# Reading a nanobody interface, one substitution at a time

A glutamate stood out on one helix of the target, within reach of several binder side chains at once. The target was a hemerythrin-like domain-containing protein from Bacteroidota, possibly a single domain of it, and the binder was a 118-residue nanobody. Every structure and every change in binding described here came from a computer prediction, not a measurement.

Target sequence: MNRTPIRRHPSLVALSKDHHFGLLLCWKIRTGFNRGISPGRMQNYVQYYFSEHLFDHFAWEERMVFTLLDEQDPLIKKALSQHRKLRKLYNQLESKPEKCEVSLGLIEELLENHIRFEERELFNHIQEVCSEAALDKLGNEINNEHISFKDEWNDVFWDKKK

Starting nanobody: EVQLVESGGGLVQAGGSLRLSCAASGSTSSMDLSRWYRQAPGKQRELVASIFEGVNPRYVDSVKGRFTISRDNAENTLYLQMNSLKPEDTAVYYCWDYSEDGDDEVYWGQGTQVTVSS

The two are predicted to dock like this:
């Protein structure tokens, strides 16, 4: 059963599309390390991505999605813990510049695992236990408020030609 | 605070197996993200495998299918099962741990020698 395709409920599709950009960020960081790209170039992009997109995505999830379940739900606690850890690692990019490479690697690995957890466990659980009315209400709020990420970054250090 | 002690290294024939262990000790558990690194003579230290919170292992391509990283949470011990060993796997193997315990600390073990003879 663990490989049966699961259709994402329409109310969560926009957030799952955001997760694709998060996985792409993880790939860009790995590619940057593999190419020996200076940590500062990768840090600048990570800070751009977090400030322009990821923090809003986290805030939206915390306000509108995680509140569909009991705050003591183990899946919600785990998601919130991972959000806190990612915020802390982001802050360390500036506060501990000598650890930039370590912080970037931890961000990449934690973010990818966090996205997998949300897609494979948390969102699947929400789809299974929440009422259709609650999910429809969520979908209407996403349609009215959610803004898709537009990546306008110029230093494409992950591009093969660079 | 956290101390990492590797064991299980040694001399082994090509095609053989070894199991490395890394016991963590200290005032708090520190194995949120755990890794094995290795360093061959004259080379830079390289990542071999990682595991996050006891799940989702990753491997460098050269060891995929031959090495297995795992963690025993009850014993606070990280493992690297190494099968189908090759002379190219000869190196000092280091365990590595990152724990967010309020202080984002990185810990290294002292290393254990693995020598694979042809």
């Amino acid at each position: 059963m663990n490989r049966t395709p699961i259709r994402r409920h329409p109310s969560l599709v926009a957030l799952s599309k955001d997760h694709h950009f998060g996985l792409l960020l993880c790939w860009k960081i790995r590619t940057g390390f593999n190419r020996g790209i200076s940590p500062g170039r990768m840090q600048n992009y990570v800070q751009y991505y977090f400030s322009e997109h990821l923090f809003d995505h986290f805030a939206w999830e915390e306000r509108m999605v995680f509140t569909l379940l009991d705050e003591q739900d183990p899946l919600i606690k785990k998601a919130l813990s991972q959000h806190r850890k990612l915020r802390k690692l982001y802050n360390q990019l500036e506060s501990k510049p000598e650890k930039c490479e370590v912080s970037l690697g931890l961000i990449e690995e934690l973010l990818e695992n966090h996205i997998r957890f949300e897609e494979r466990e948390l969102f699947n659980h929400i789809q299974e236990v929440c009422s259709e009315a609650a999910l429809d209400k969520l979908g209407n709020e996403i349609n009215n408020e959610h803004i898709s990420f537009k990546d306008e970054w110029n230093d494409v250090f992950w591009d093969k030609k660079k | 605070e956290v101390q990492l002690v590797e064991s299980g290294g040694g001399l082994v024939q090509a095609g053989g197996s070894l199991r490395l262990s890394c016991a963590a000790s200290g005032s708090t558990s520190s194995m949120d993200l755990s890794r094995w690194y290795r360093q061959a003579p004259g080379k830079q230290r390289e990542l071999v495998a990682s595991i996050f919170e006891g799940v989702n292992p990753r491997y460098v391509d050269s060891v995929k299918g031959r090495f297995t990283i795992s963690r025993d949470n009850a014993e606070n011990t990280l493992y690297l099962q190494m099968n189908s060993l090759k002379p190219e796997d000869t190196a000092v193997y280091y365990c590595w741990d990152y724990s967010e315990d309020g202080d984002d600390e990185v810990y290294w073990g002292q290393g254990t020698q693995v020598t694979v003879s042809s």

Residues are numbered sequentially along each chain, without an antibody numbering scheme. That glutamate, Glu109, touched the binder's Leu33 and Arg35 in CDR1, and Ser50 and Arg58 in CDR2. Nearby, CDR3 lay against the target's Lys85, Lys88, Leu89 and Leu106. A script chose the binder substitutions, each time modifying the best design so far, called the parent.

## 1. Arg58Met

Arg58Met sent predicted binding downward. In the parent, this CDR2 arginine formed salt bridges with the target's Glu108 and Glu112 and leaned against Glu109, despite the like charge of the target's Arg30 nearby. Methionine is long and flexible but neutral, and the variant found no reliable binding pose. The salt bridges probably mattered more than any relief from repulsion.

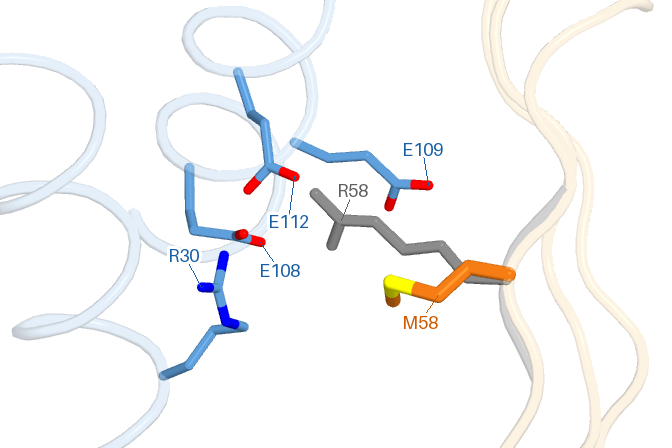
Arg58Met laid onto the parent's pose near the target's Arg30, Glu108, Glu109 and Glu112, with the old side chain gray, the new one orange and target residues blue. In every panel, a dashed line is a polar contact in that particular model; only those that persist from model to model count as bonds in the text.

## 2. Phe52Tyr + Arg58Tyr

As I read the prediction, Phe52Tyr + Arg58Tyr was a loss for binding. Phe52, also in CDR2, had rested against the target's Leu110 and Asn113. The pair added a hydroxyl to that ring and removed the charge at position 58. The resulting pose was too uncertain to interpret, and neither substitution could be blamed alone.

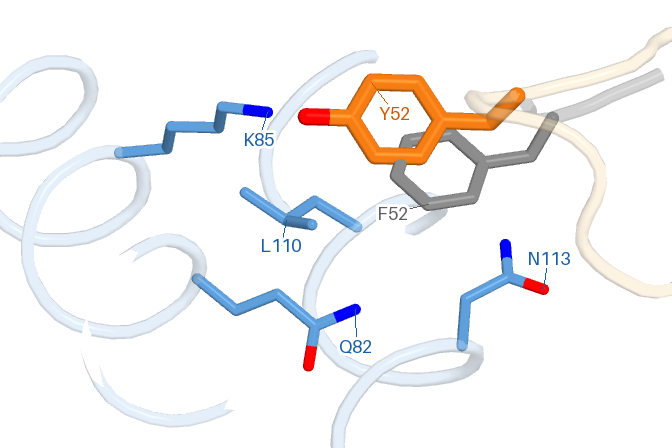
Phe52Tyr with the target's Gln82, Lys85, Leu110 and Asn113.

## 3. Arg58Pro

Arg58Pro raised a flag for a predicted affinity loss. Proline cannot form arginine's salt bridges, and it constrains the backbone as well. Again, no convincing pose emerged. Every replacement at position 58 had removed a positive charge facing acidic target residues, which seemed the simplest shared explanation.

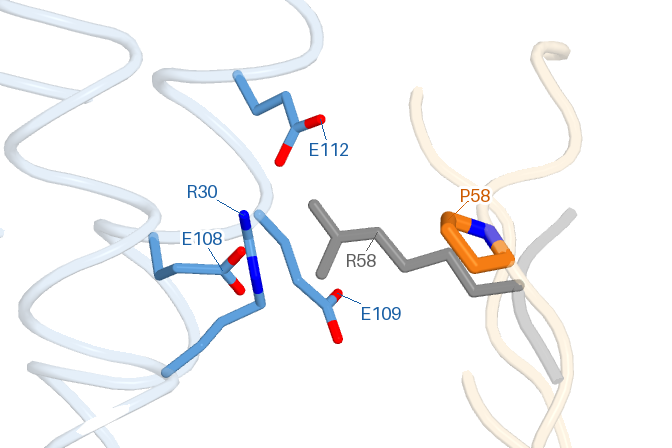
Arg58Pro with the target's Arg30, Glu108, Glu109 and Glu112.

## 4. Arg35Glu + Gly102Thr

Compared with the parent, the binder carrying Arg35Glu + Gly102Thr showed lower predicted affinity. Arg35 had formed a salt bridge with the target's Glu109, while Gly102 in CDR3 had made no consistent contact. The variant could not be placed with confidence. Setting one carboxylate opposite another was a plausible cause, though the threonine may have contributed. The starting nanobody remained the parent.

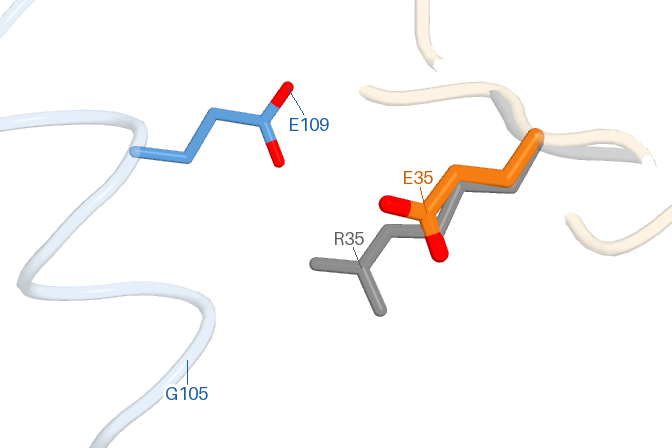
Arg35Glu laid onto the parent's pose beside the target's Gly105 and Glu109.

## 5. Asn56Tyr + Asp104Leu

Judged against the parent, the Asn56Tyr + Asp104Leu variant had a much firmer modelled hold on the target. In CDR2, Asn56 had touched and hydrogen-bonded to the target's Asn113, whereas the longer tyrosine reached Glu121. In CDR3, Asp104 had lacked a lasting partner. Leucine settled against the target's Val102 and Leu106, a natural match for a nonpolar side chain, and made backbone hydrogen bonds with Gln92 and Lys99.

Elsewhere, the binder's Arg35 gained a hydrogen bond to the backbone of the target's Gly105, and its Glu100 and Asp103 gained salt bridges to Lys85 and Lys96, respectively. This design could not apportion the credit between its substitutions. Both were carried into the new parent.

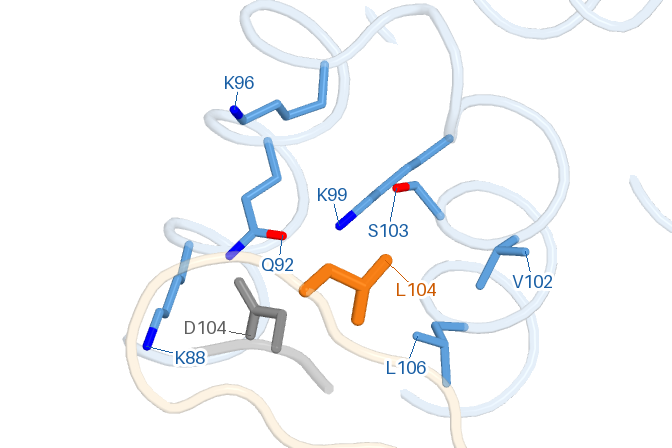
Asp104Leu with target residues including Gln92, Lys99, Val102 and Leu106.

## 6. Phe52Leu

Phe52Leu drove predicted binding sharply downward. Leucine still touched the target's Leu110 and Asn113, but contacts changed elsewhere. The binder's Arg35 lost its bond to the target's Gly105, and Glu100 lost its links to Lys85 and Lys88. The binder's Glu53 and Tyr56 picked up the target's Lys85 and Lys78, respectively. The broad aromatic ring may have seated the nanobody in a way the smaller leucine could not.

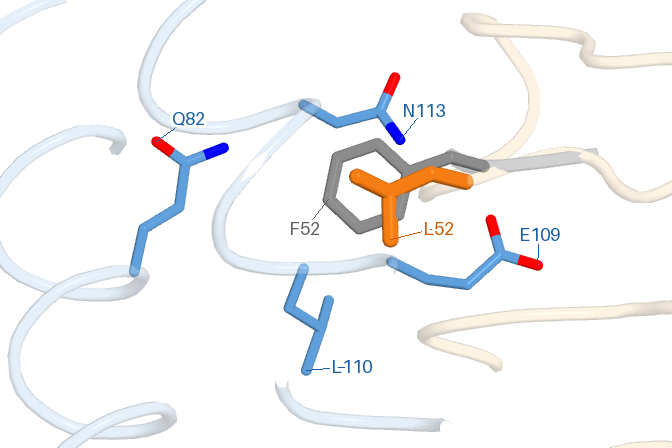
Phe52Leu with the target's Gln82, Glu109, Leu110 and Asn113.

## 7. Phe52Leu + Leu104Gly

To my eye, Phe52Leu + Leu104Gly was a loss for modelled binding. Leu52 kept only the target's Asn113. Gly104 retained the backbone bond with the target's Lys99 but lost the Gln92 bond and the nonpolar contacts with Val102 and Leu106. The binder's Arg35 again let go of the target's Gly105, and Glu100 of Lys85. The drop was smaller than with Phe52Leu alone, which the contacts did not explain.

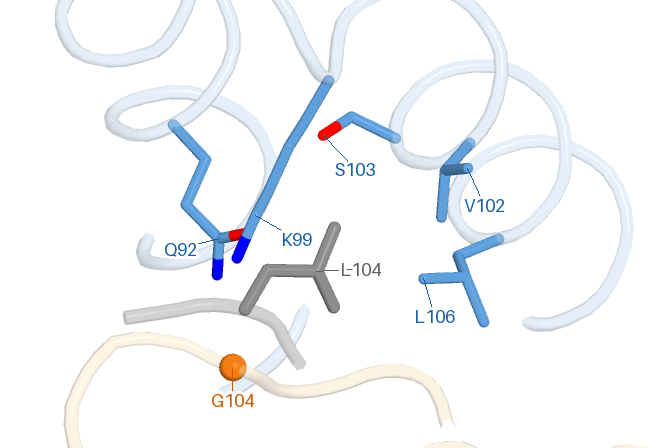
Leu104Gly with the target's Gln92, Lys99, Val102, Ser103 and Leu106.

## 8. Phe52Leu + Glu100Asp

Phe52Leu + Glu100Asp drew a flag for a large predicted affinity loss. Leu52 touched the same target residues as phenylalanine had. In CDR3, the shorter Asp100 kept a backbone hydrogen bond with the target's Lys88 but gave up glutamate's packing and salt bridge with Lys85. Since Phe52Leu had produced a large drop by itself, this said little about aspartate.

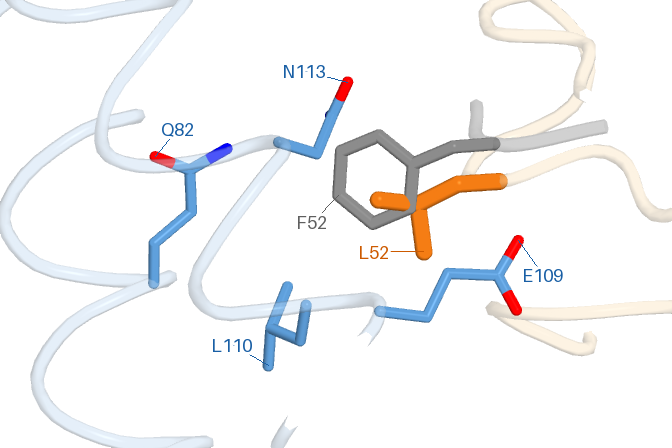
Phe52Leu beside the target's Gln82, Glu109, Leu110 and Asn113.

## 9. Asp101Asn

Relative to the parent, the binder with Asp101Asn showed a gain in predicted affinity. This CDR3 aspartate had only grazed the target's Lys88, and asparagine had no regular partner, so the contacts offered no explanation. Removing one charge from a very acidic loop may have eased repulsion within it. This design became the parent.

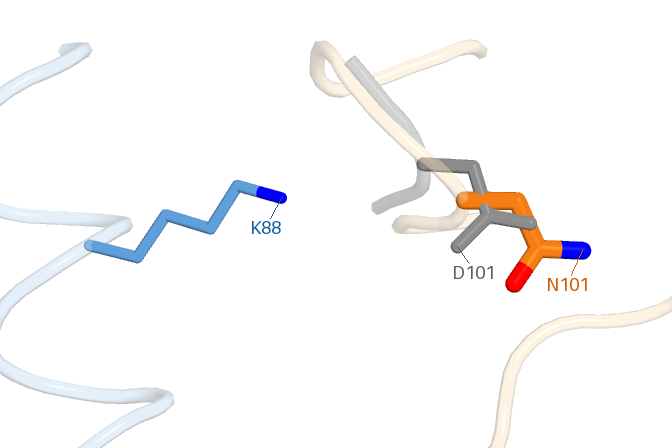
Asp101Asn near the target's Lys88.

## 10. Tyr56Asn

Set against the parent, the Tyr56Asn variant's computed grip was far looser. Tyrosine had only brushed the target's Asn113 and Glu121 in this parent. Yet with asparagine restored, position 56 made no persistent contact and the pose shifted. The binder's Glu100 and Leu104 lost their backbone bonds with the target's Lys88 and Lys99, respectively. This reversal isolated the tyrosine's value and suggested that it helped orient the whole binder.

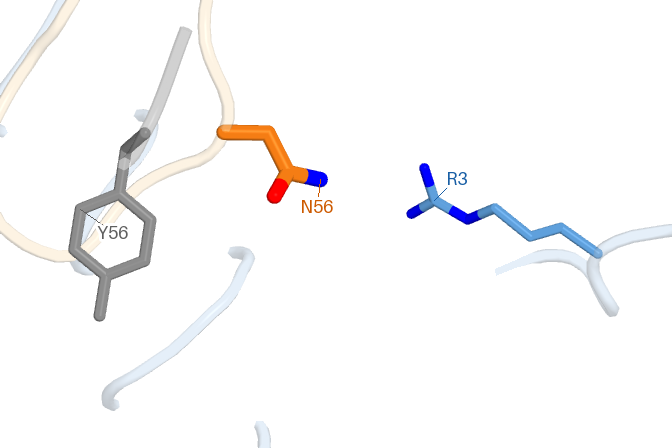
Tyr56Asn near the target's Arg3, with the old binder laid onto the new pose.

## 11. Gly102Ala

Gly102Ala pushed predicted binding steeply downward. The binder's glycine had made glancing contact with the target's Lys88 and Gln92, and alanine kept neither reliably. Such faint contacts hardly accounted for the drop. Glycine allows backbone angles that other residues resist, so even a methyl group may have disturbed the shape of CDR3.

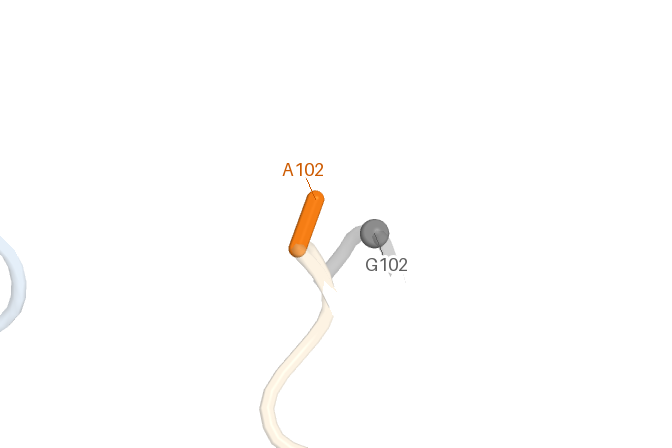
Gly102Ala with the old binder laid onto the new pose and no target residue close enough to be drawn.

## 12. Glu100Asp

The way I read it, Glu100Asp was a gain for predicted binding. In the current parent, Glu100 had only a backbone hydrogen bond with the target's Lys88. Aspartate kept it and added a salt bridge to Lys85. That bridge had been absent in design 8, which carried Leu52 and Asp101, so the shorter acid's fit probably depended on its surroundings. This design became the parent.

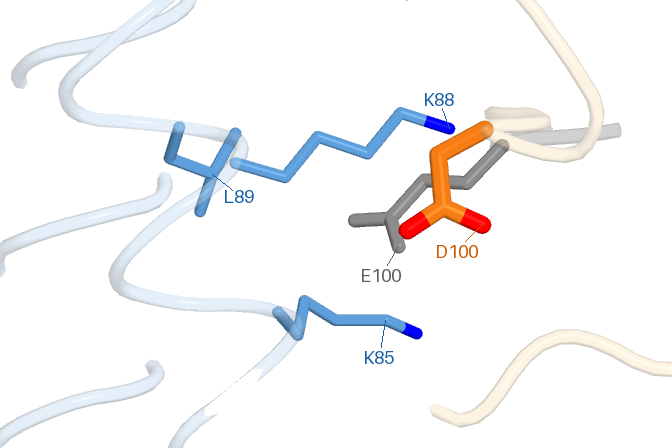
Glu100Asp with the target's Lys85, Lys88 and Leu89.

## 13. Tyr56Asn + Gly102Asp

The flag on Tyr56Asn + Gly102Asp was for a predicted affinity loss. Position 56 traded its hydrogen bond with the target's Glu121 for one with Asn113. Position 102 exchanged a backbone bond with the target's Lys88 for a salt bridge to that lysine and a backbone bond with Gln92. Meanwhile, the binder's Trp96 lost the target's Leu106, and its Glu105 lost a salt bridge to Lys99. The attractive new contacts apparently did not cover these costs.

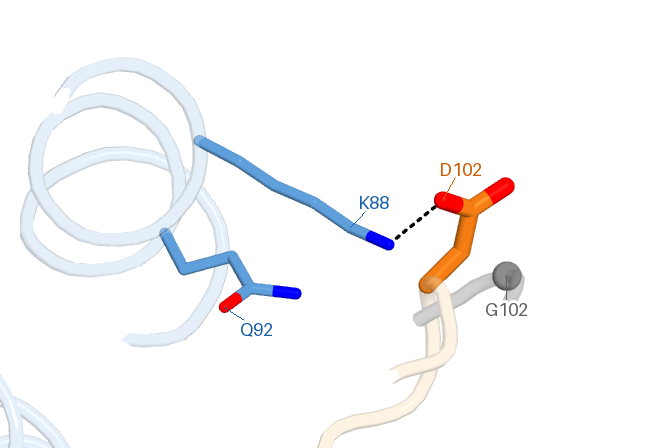
Gly102Asp with the target's Lys88 and Gln92.

## 14. Gly102Asp

Next to the parent, the binder carrying only Gly102Asp showed much lower predicted affinity. Glycine's backbone bond with the target's Lys88 disappeared, and aspartate merely skimmed Lys88 and Gln92. The binder's Tyr98 also lost a hydrogen bond to the target's Lys85. As with alanine, a disturbed loop seemed likely, although the previous design showed that the size of the penalty varied with context.

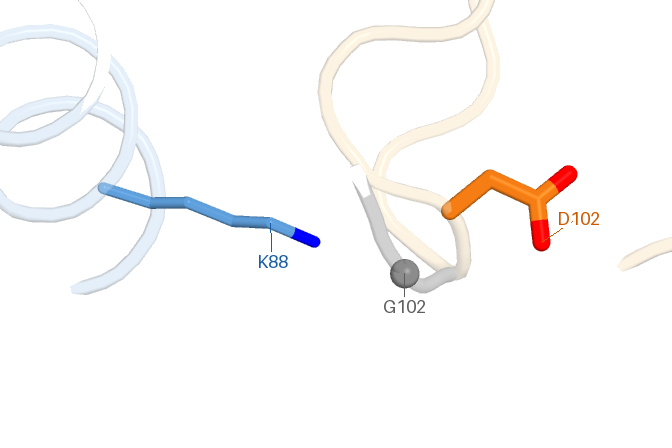
Gly102Asp beside the target's Lys88.

## 15. Leu33Ser + Gly102Asp

Weighed against the parent, the Leu33Ser + Gly102Asp variant's modelled hold was far looser. Serine replaced leucine's packing against the target's Glu109 with a hydrogen bond, while Asp102 scarcely reached Lys88. Despite some added packing, the binder's Asp32, Arg35 and Ser50 lost their links to the target's Lys85, Gly105 and Glu109, respectively. Gly102Asp alone had been very costly, so serine's share remained unclear.

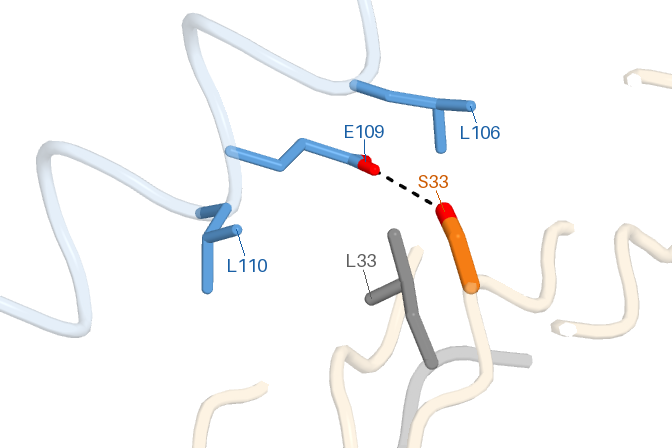
Leu33Ser with the target's Leu106, Glu109 and Leu110.

## What this target wants

The best overall was design 12, which carried Asn56Tyr + Glu100Asp + Asp101Asn + Asp104Leu. Its interface was modelled with confidence, and its predicted binding was far better than the starting nanobody's.

Final nanobody: EVQLVESGGGLVQAGGSLRLSCAASGSTSSMDLSRWYRQAPGKQRELVASIFEGVYPRYVDSVKGRFTISRDNAENTLYLQMNSLKPEDTAVYYCWDYSDNGDLEVYWGQGTQVTVSS

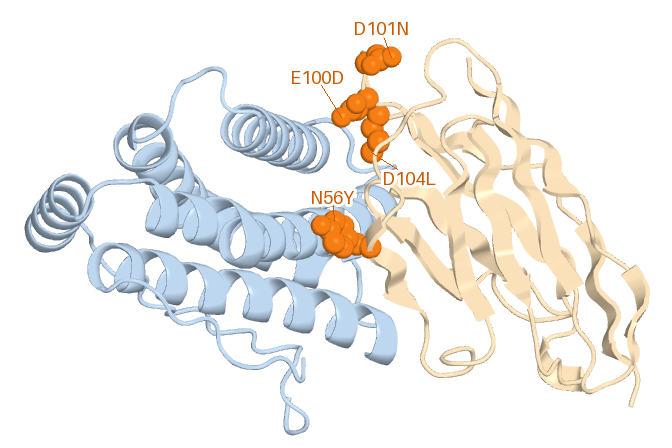
The final complex, with the target pale blue, the binder pale orange and side chains that differ from the start as orange spheres.

The predictions favored charges matched to each part of the site. The binder's Arg35 and Arg58 faced the target's acidic Glu108, Glu109 and Glu112, supported by Leu33 and Ser50 at Glu109. The binder's acids met the target's lysines: Asp32 and Asp100 with Lys85, Glu53 with Lys78, Asp103 with Lys96, and Glu105 with Lys99.

They also favored the binder's aromatic Phe52 against the target's Leu110 and Asn113, and Tyr56 reaching Glu121. In CDR3, the binder's Trp96, Tyr98 and Leu104 covered the target's Leu106, although Leu104 was never tested alone. That loop did best with a short acid at 100, neutral asparagine at 101 and glycine at 102.

The changes to avoid, on these predictions, were removing the charge at binder position 58, shrinking the aromatics at 52 or 56, adding a side chain at 102 and, less certainly, reversing the charge at 35.